Nanobody designs against peptidase M56 from Paenibacillus

A tryptophan on a strand near the end of the target chain marks the site, with hydrophobic neighbours and polar loops around it. The target is peptidase M56 from Paenibacillus, possibly just one domain, and the binder is a 119-residue nanobody. All structures and outcomes here are computed, and none has been tested experimentally.

Target sequence: MSINNIPLSKNITEIDLTAYKKNPDFNDKHTKDADHRYFENFLIVYSSSGEIMKLQTLSESEFSSISGHKLQKLEDVKNKLGNHFVDQSYDSAQSLNAIVYYDKINRTKASFVYPHNNKQDQIVVWTILEKY

Starting nanobody: EVQLVESGGGVVQPGGSLRLSCAASGSILKNRVMAWYRQAPGKQRELVALITSSGLTSSADSVKGRFTISRVNAKDTVYLQMNSLRPEDTALYYCYMLQFTPSGYVVYWGQGTLVTVSS

Predicted starting complex, target first:
């Protein structure tokens, strides 16, 4: 599972961040515990040791992938990741639901957010990959 | 600040066509989910059609094959082409924009444009 071919399992030192265009609307954030780097279509958060803690899309044009398969529709996510997920209302006022896959061995989770009320062609609009 | 202004609503006979427009002011549509929702009297608001910034579309089953959502980013405009209109399509139609941010998201709604399908 990756965003822009970056998996949570890599260290930031393995990633050439100069290959990505900076986000024009959001400035990078430097905190005591982590660096937040914002690019046009995604963000990455990593610790002072370079451990990647979070990957998130900033545009629905950006998708997570597994084995070269883009996860654009909720059906594609379920076909690749299976049916062992947690269903939740992400924001009912905005008609957003999510399915969440947990990897308890590696302590990671993947959240796929989609607009609610279409039963057949649900499109993933926001993906969050993070360590917990 | 982003504002969404819908136009193109009106009264039309069954089987007729309308094209709704949604103009976004103060923002470029790049990297935005755009959608049309509708609310008929006494009903809950429902998603009609959605388009991603990459051009992927999704439609409610009730309008599939009849309604087509599209976007022209150079004009900051989203369209809903409605064909083969039925009386049950009568509703207030809302433009919707969703923008994801590092800390969450922002949602914008238009004021709505009324579509009435009656013989």
């Amino acid at each position: 599972m990756s965003i822009n071919n970056i998996p949570l399992s890599k260290n930031i030192t393995e990633i050439d961040l100069t290959a990505y265009k900076k986000n024009p609307d959001f400035n990078d954030k430097h905190t005591k515990d982590a660096d937040h780097r914002y690019f046009e279509n995604f963000l990455i958060v990593y610790s002072s040791s370079g451990e990647i803690m979070k990957l998130q899309t900033l545009s629905e044009s950006e998708f997570s992938s597994i084995s070269g398969h883009k996860l654009q529709k909720l059906e594609d996510v379920k076909n690749k990741l299976g049916n062992h997920f947690v269903d939740q209302s992400y924001d009912s006022a905005q008609s957003l639901n999510a399915i969440v896959y947990y990897d308890k061995i590696n302590r990671t989770k993947a959240s796929f957010v989609y607009p609610h009320n279409n039963k057949q062609d649900q499109i993933v609009v926001w993906t969050i990959l993070e360590k917990y | 600040e982003v504002q969404l202004v819908e136009s193109g609503g009106g009264v039309v006979q069954p089987g007729g066509s309308l094209r709704l427009s949604c103009a976004a002011s103060g923002s470029i549509l790049k990297n935005r989910v755009m959608a049309w929702y509708r609310q008929a009297p006494g009903k809950q608001r429902e998603l009609v059609a959605l388009i991603t910034s990459s051009g992927l579309t999704s439609s409610a089953d009730s309008v599939k094959g009849r309604f087509t959502i599209s976007r022209v980013n150079a004009k900051d405009t989203v369209y809903l082409q409605m064909n083969s209109l039925r009386p049950e399509d009568t509703a207030l139609y809302y433009c919707y924009m969703l923008q994801f941010t590092p800390s969450g998201y922002v949602v914008y709604w238009g004021q709505g444009t009324l579509v009435t399908v009656s013989s």

Numbering is sequential along each chain, with no antibody scheme. Each design edits the parent sequence, the best nanobody so far, and is compared with it.

Design 1. Asparagine in place of Ser53 (CDR2) and glutamine in place of Pro102 (CDR3) bring a predicted gain in complex formation. Position 53 gives up its hydrogen bonds to target Glu60. Gln102 keeps proline's contacts with target Phe26 and Tyr38, and now hydrogen-bonds to the Asn27 backbone and, through its own backbone, to Tyr38. These bonds may outweigh the loss, though neither edit is tested alone. Both enter the parent sequence.

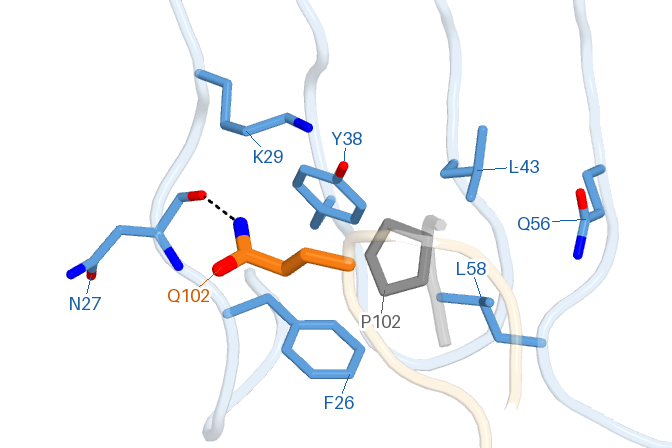
Glutamine in place of Pro102 near target Phe26, Asn27 and Tyr38, with the old side chain gray, the new one orange and target residues blue. In every panel, a dashed line is a polar contact in that particular model; some don't hold up in repeat predictions, and the text doesn't count them.

Design 2. Carrying leucine in place of Arg32 (CDR1), the binder is expected to attach more firmly. Neither side chain touches the target steadily, and neighbouring binder residues Lys30 and Asn31 lose contacts, so the interface does not explain the gain. Leu32 is carried forward.

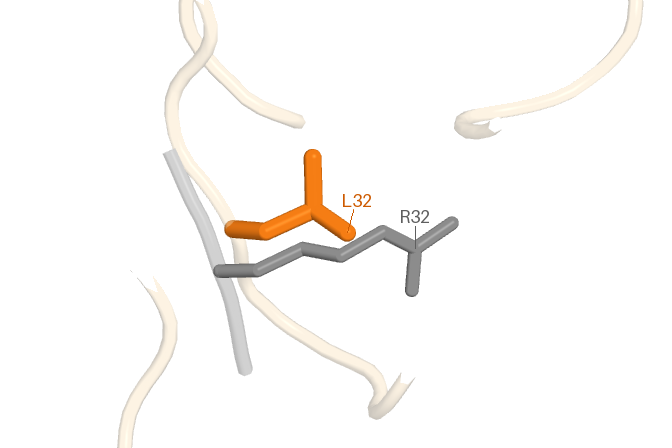
Leucine in place of Arg32, with no target residue close enough to draw.

Design 3. Phenylalanine in place of Leu56 (CDR2), with isoleucine in place of Val107 (CDR3), weakens predicted binding. The ring reaches the same target residues as leucine, Gln72 and Ile123. Ile107 adds target Leu96 to its Gln94 contact, but binder Tyr96 loses its hydrogen bond to the Gln94 backbone. The added bulk may disturb the fit, and both edits are dropped.

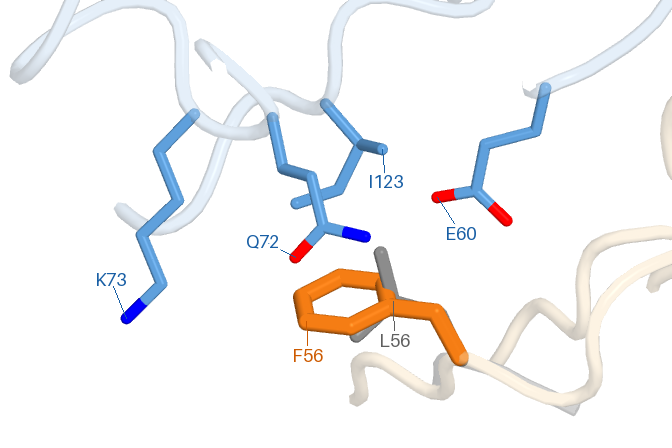
Phenylalanine in place of Leu56 beside target Gln72 and Ile123.

Design 4. With tyrosine in place of Lys30 (CDR1) and lysine in place of Thr52 (CDR2), the modelled consequence is a loss. Lys30 only grazes the target, whereas tyrosine meets its Phe26 and bonds to its Glu40 backbone. Lys52 trades threonine's hydrogen bond to target Glu60 for a salt bridge and also reaches Ile123 and the Val124 backbone. These richer contacts leave the loss unexplained, and the parent sequence stands.

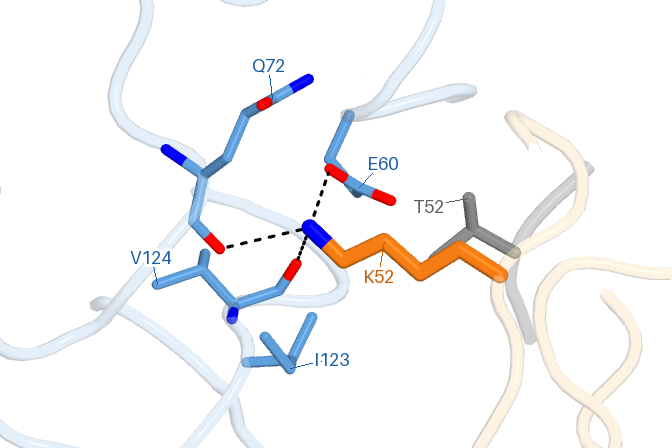
Lysine in place of Thr52 near target Glu60, Ile123 and Val124.

Design 5. Given arginine in place of Ser58 (CDR2), the binder is predicted to hold less firmly. Serine hydrogen-bonds to the backbone of target Asp121. Arginine stays against target Ile123 but loses that bond and brings its positive charge close to Lys73, which probably repels it. Ser58 stays.

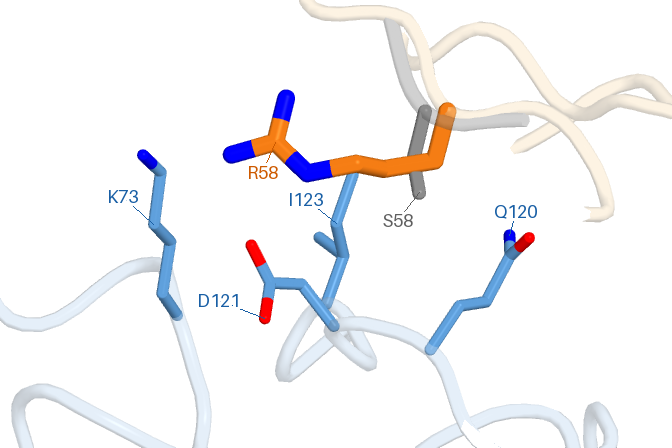
Arginine in place of Ser58 among target Lys73, Asp121 and Ile123.

Design 6. Leucine in place of Thr52 and tryptophan in place of Phe100 (CDR3) weaken computed binding. Leucine touches target Glu60 and Ile123 but cannot make threonine's hydrogen bond. Tryptophan keeps target Leu58 and Trp126, exchanging Phe26 for Ser59 and Val125, while binder Leu56 leaves target Gln72 and Ile123. Either larger side chain could be displacing CDR2, and neither is kept.

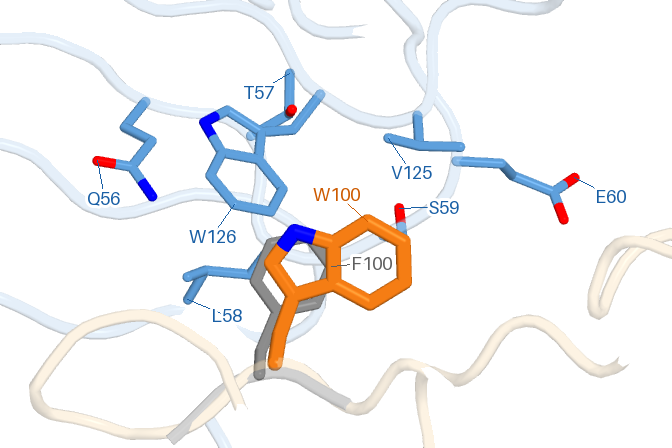
Tryptophan in place of Phe100 near target Leu58, Ser59, Val125 and Trp126.

Design 7. Isoleucine in place of Leu98 and methionine in place of Phe100, both in CDR3, give a predicted gain. Position 98 moves from target Leu96 to Val125 while staying against Trp126. Met100 lets go of target Phe26 but retains Leu58 and Trp126. Binder Leu32 now reaches Trp126 too, and framework Trp109 meets target Ser95. The reshaped pair may let hydrophobic side chains gather more closely around the target's tryptophan. Both join the parent sequence.

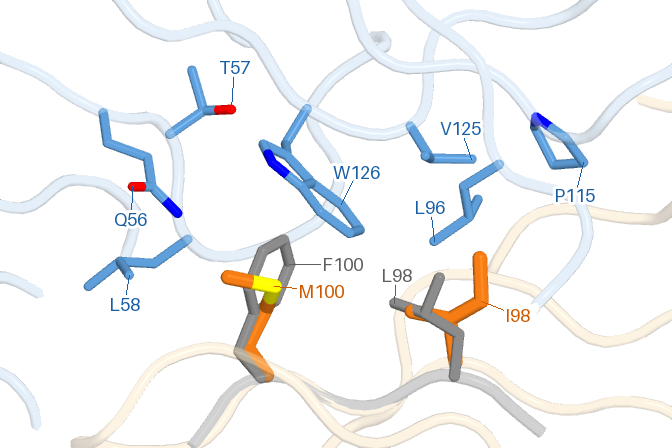
Isoleucine in place of Leu98 and methionine in place of Phe100 near target Leu58, Val125 and Trp126.

Design 8. Carrying proline in place of Leu32 and methionine in place of Val107, the binder is expected to attach far less firmly. Proline loses leucine's contacts with target Ser59 and Trp126, while methionine touches Gln94 as valine does. Binder Ile98, Met100 and Gln102 each lose a contact too, suggesting that the disturbance spreads along CDR3. Both edits are discarded.

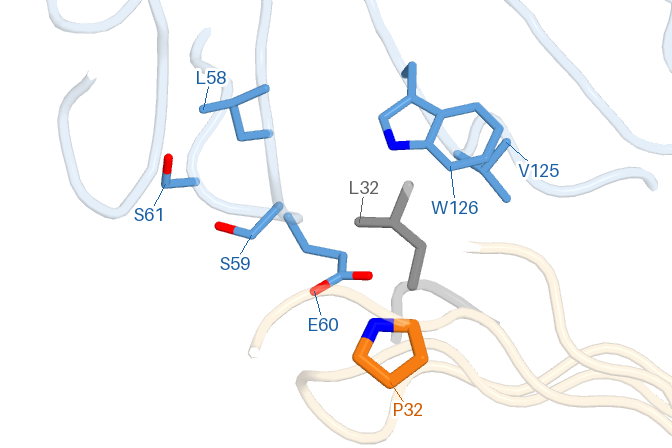
Proline in place of Leu32 near target Ser59 and Trp126.

Design 9. Lysine in place of Ser54 (CDR2), with glutamate in place of Thr101 (CDR3), weakens modelled binding. Serine only brushes target Glu60, whereas lysine engages it and forms a salt bridge with Glu62. Position 101 stays marginal beside target Phe26. However, binder Leu32 leaves target Ser59 and Trp126, and Ile98 leaves Val125, perhaps costing more than the salt bridge supplies. The parent sequence stands.

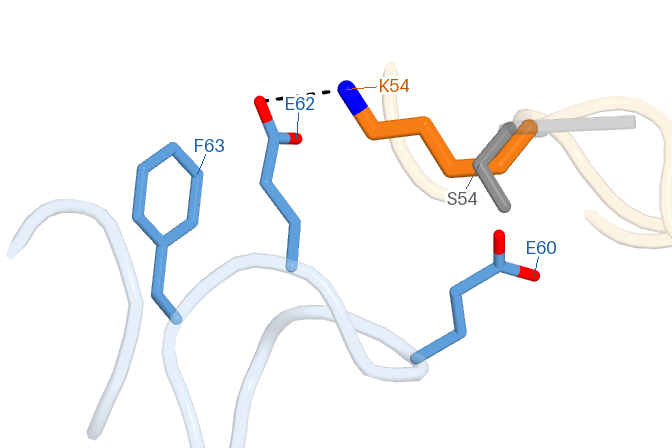
Lysine in place of Ser54 beside target Glu60 and Glu62.

Design 10. For proline in place of Leu32 with isoleucine in place of Val107, the predicted consequence is a loss. Proline again has no steady contact. Ile107 adds target Leu96, while binder Trp109 leaves target Ser95. The milder loss than in design 8 suggests that isoleucine is better tolerated than methionine in this pairing. Neither edit is kept.

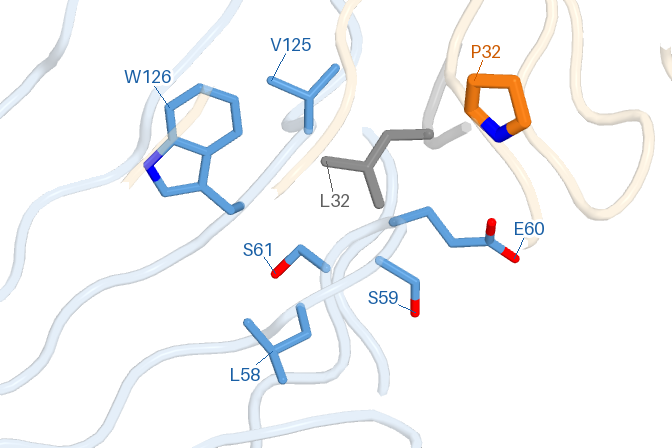
Proline in place of Leu32 near target Leu58, Ser59 and Trp126.

Design 11. With arginine in place of Tyr96 and leucine in place of Tyr105, both in CDR3, the binder is predicted to hold far less firmly. Arginine preserves the bond to the target's Gln94 backbone. Leucine still touches target Asp91 and Trp126, but loses tyrosine's reach to Tyr90 and Leu96 and its hydrogen bond to Asp91. The binder shifts on the target, and its Leu32 and Tyr37 lose contacts. Either edit could be responsible, and both tyrosines stay.

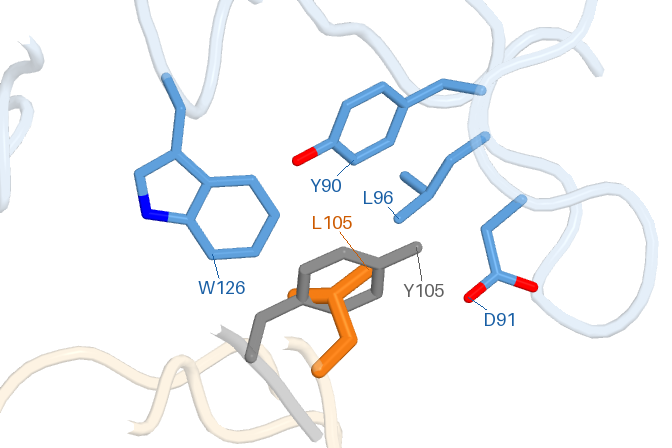
Leucine in place of Tyr105 among target Tyr90, Asp91, Leu96 and Trp126.

Design 12. Valine in place of Gln102 weakens computed binding. Valine keeps the contact with target Phe26 and the backbone-mediated bond to Tyr38, but no longer rests against Tyr38 or bonds to the Asn27 backbone. Glutamine's length and amide tip both appear useful, so it stays.

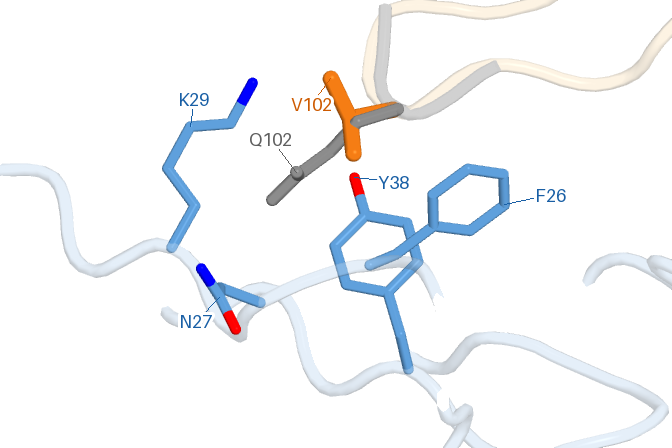
Valine in place of Gln102 near target Phe26, Asn27 and Tyr38.

Design 13. Histidine in place of Ile98 brings a large predicted loss. It touches target Trp126 but not Val125, and binder Leu32 and Val33 also lose their hold on this patch. A flat, polar ring probably suits these hydrophobic surroundings less well than leucine or isoleucine. Ile98 stays.

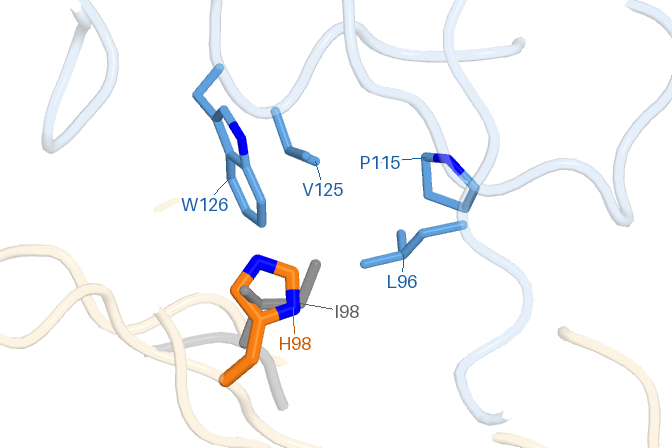
Histidine in place of Ile98 near target Val125 and Trp126.

Design 14. Carrying valine in place of Thr101 and phenylalanine in place of Tyr105, the binder is expected to attach less firmly. Position 101 still only grazes target Phe26. Phenylalanine keeps all of tyrosine's packing but lacks the hydroxyl that bonds to target Asp91. That is the likelier cause, though the edits are not separated. Both are dropped.

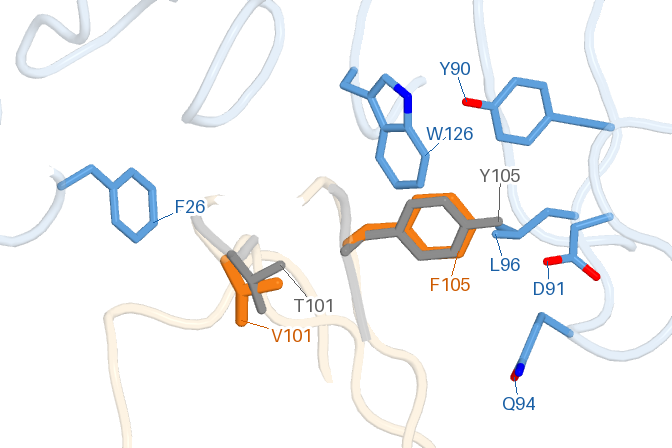
Valine in place of Thr101 and phenylalanine in place of Tyr105 near target Phe26, Tyr90, Asp91 and Trp126.

Design 15. Lysine in place of Tyr96 greatly weakens predicted binding. The bond to the target's Gln94 backbone survives, but binder Leu32 leaves target Ser59 and Trp126, and framework Tyr37 leaves target Ser95, just as in design 11. Tyrosine's ring may support the surrounding interface in a way that flexible, positive side chains cannot. Tyr96 stays.

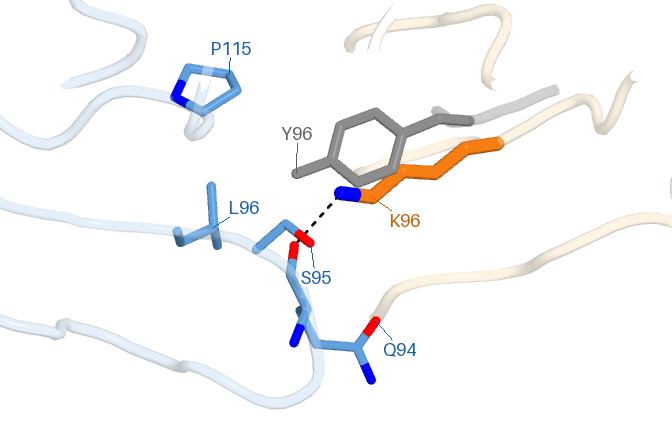
Lysine in place of Tyr96 near target Gln94, Ser95 and Leu96.

The best overall is design 7, which carries Leu32, Asn53, Ile98, Met100 and Gln102. Its modelled interface is confident, and it is predicted to bind far better than the starting nanobody.

Final sequence: EVQLVESGGGVVQPGGSLRLSCAASGSILKNLVMAWYRQAPGKQRELVALITNSGLTSSADSVKGRFTISRVNAKDTVYLQMNSLRPEDTALYYCYMIQMTQSGYVVYWGQGTLVTVSS

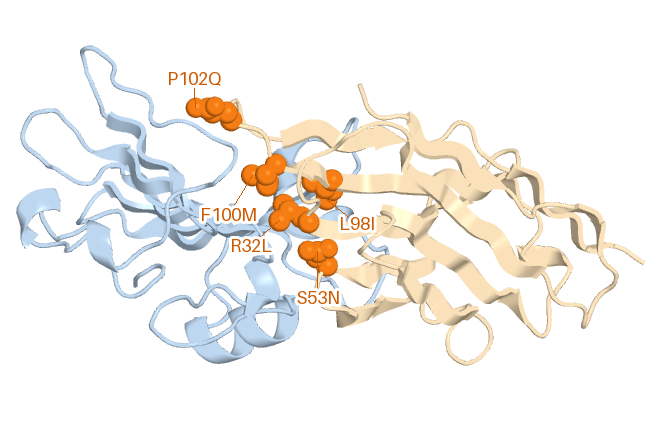
The final complex, with the target pale blue, the binder pale orange and side chains that differ from the start as orange spheres.

For this target, the predictions favor aliphatic side chains around Trp126 and its neighbours Val125 and Leu58, supplied by binder Leu32, Ile98 and Met100. Binder Tyr105 completes the cluster, with its hydroxyl bonded to target Asp91. Around the edge, they favor tyrosine at binder position 96 beside target Gln94, glutamine at 102 to reach the Asn27 backbone, and serine at 58 for the Asp121 backbone.

The predictions disfavor histidine at binder position 98 and positive charge at 58 or 96. Proline at 32 and larger side chains at 52 or 107 also fare poorly, though only in paired edits. Designs that add salt bridges to the target's Glu60 loop show no predicted gain, so preserving the packing around Trp126 looks like the better priority.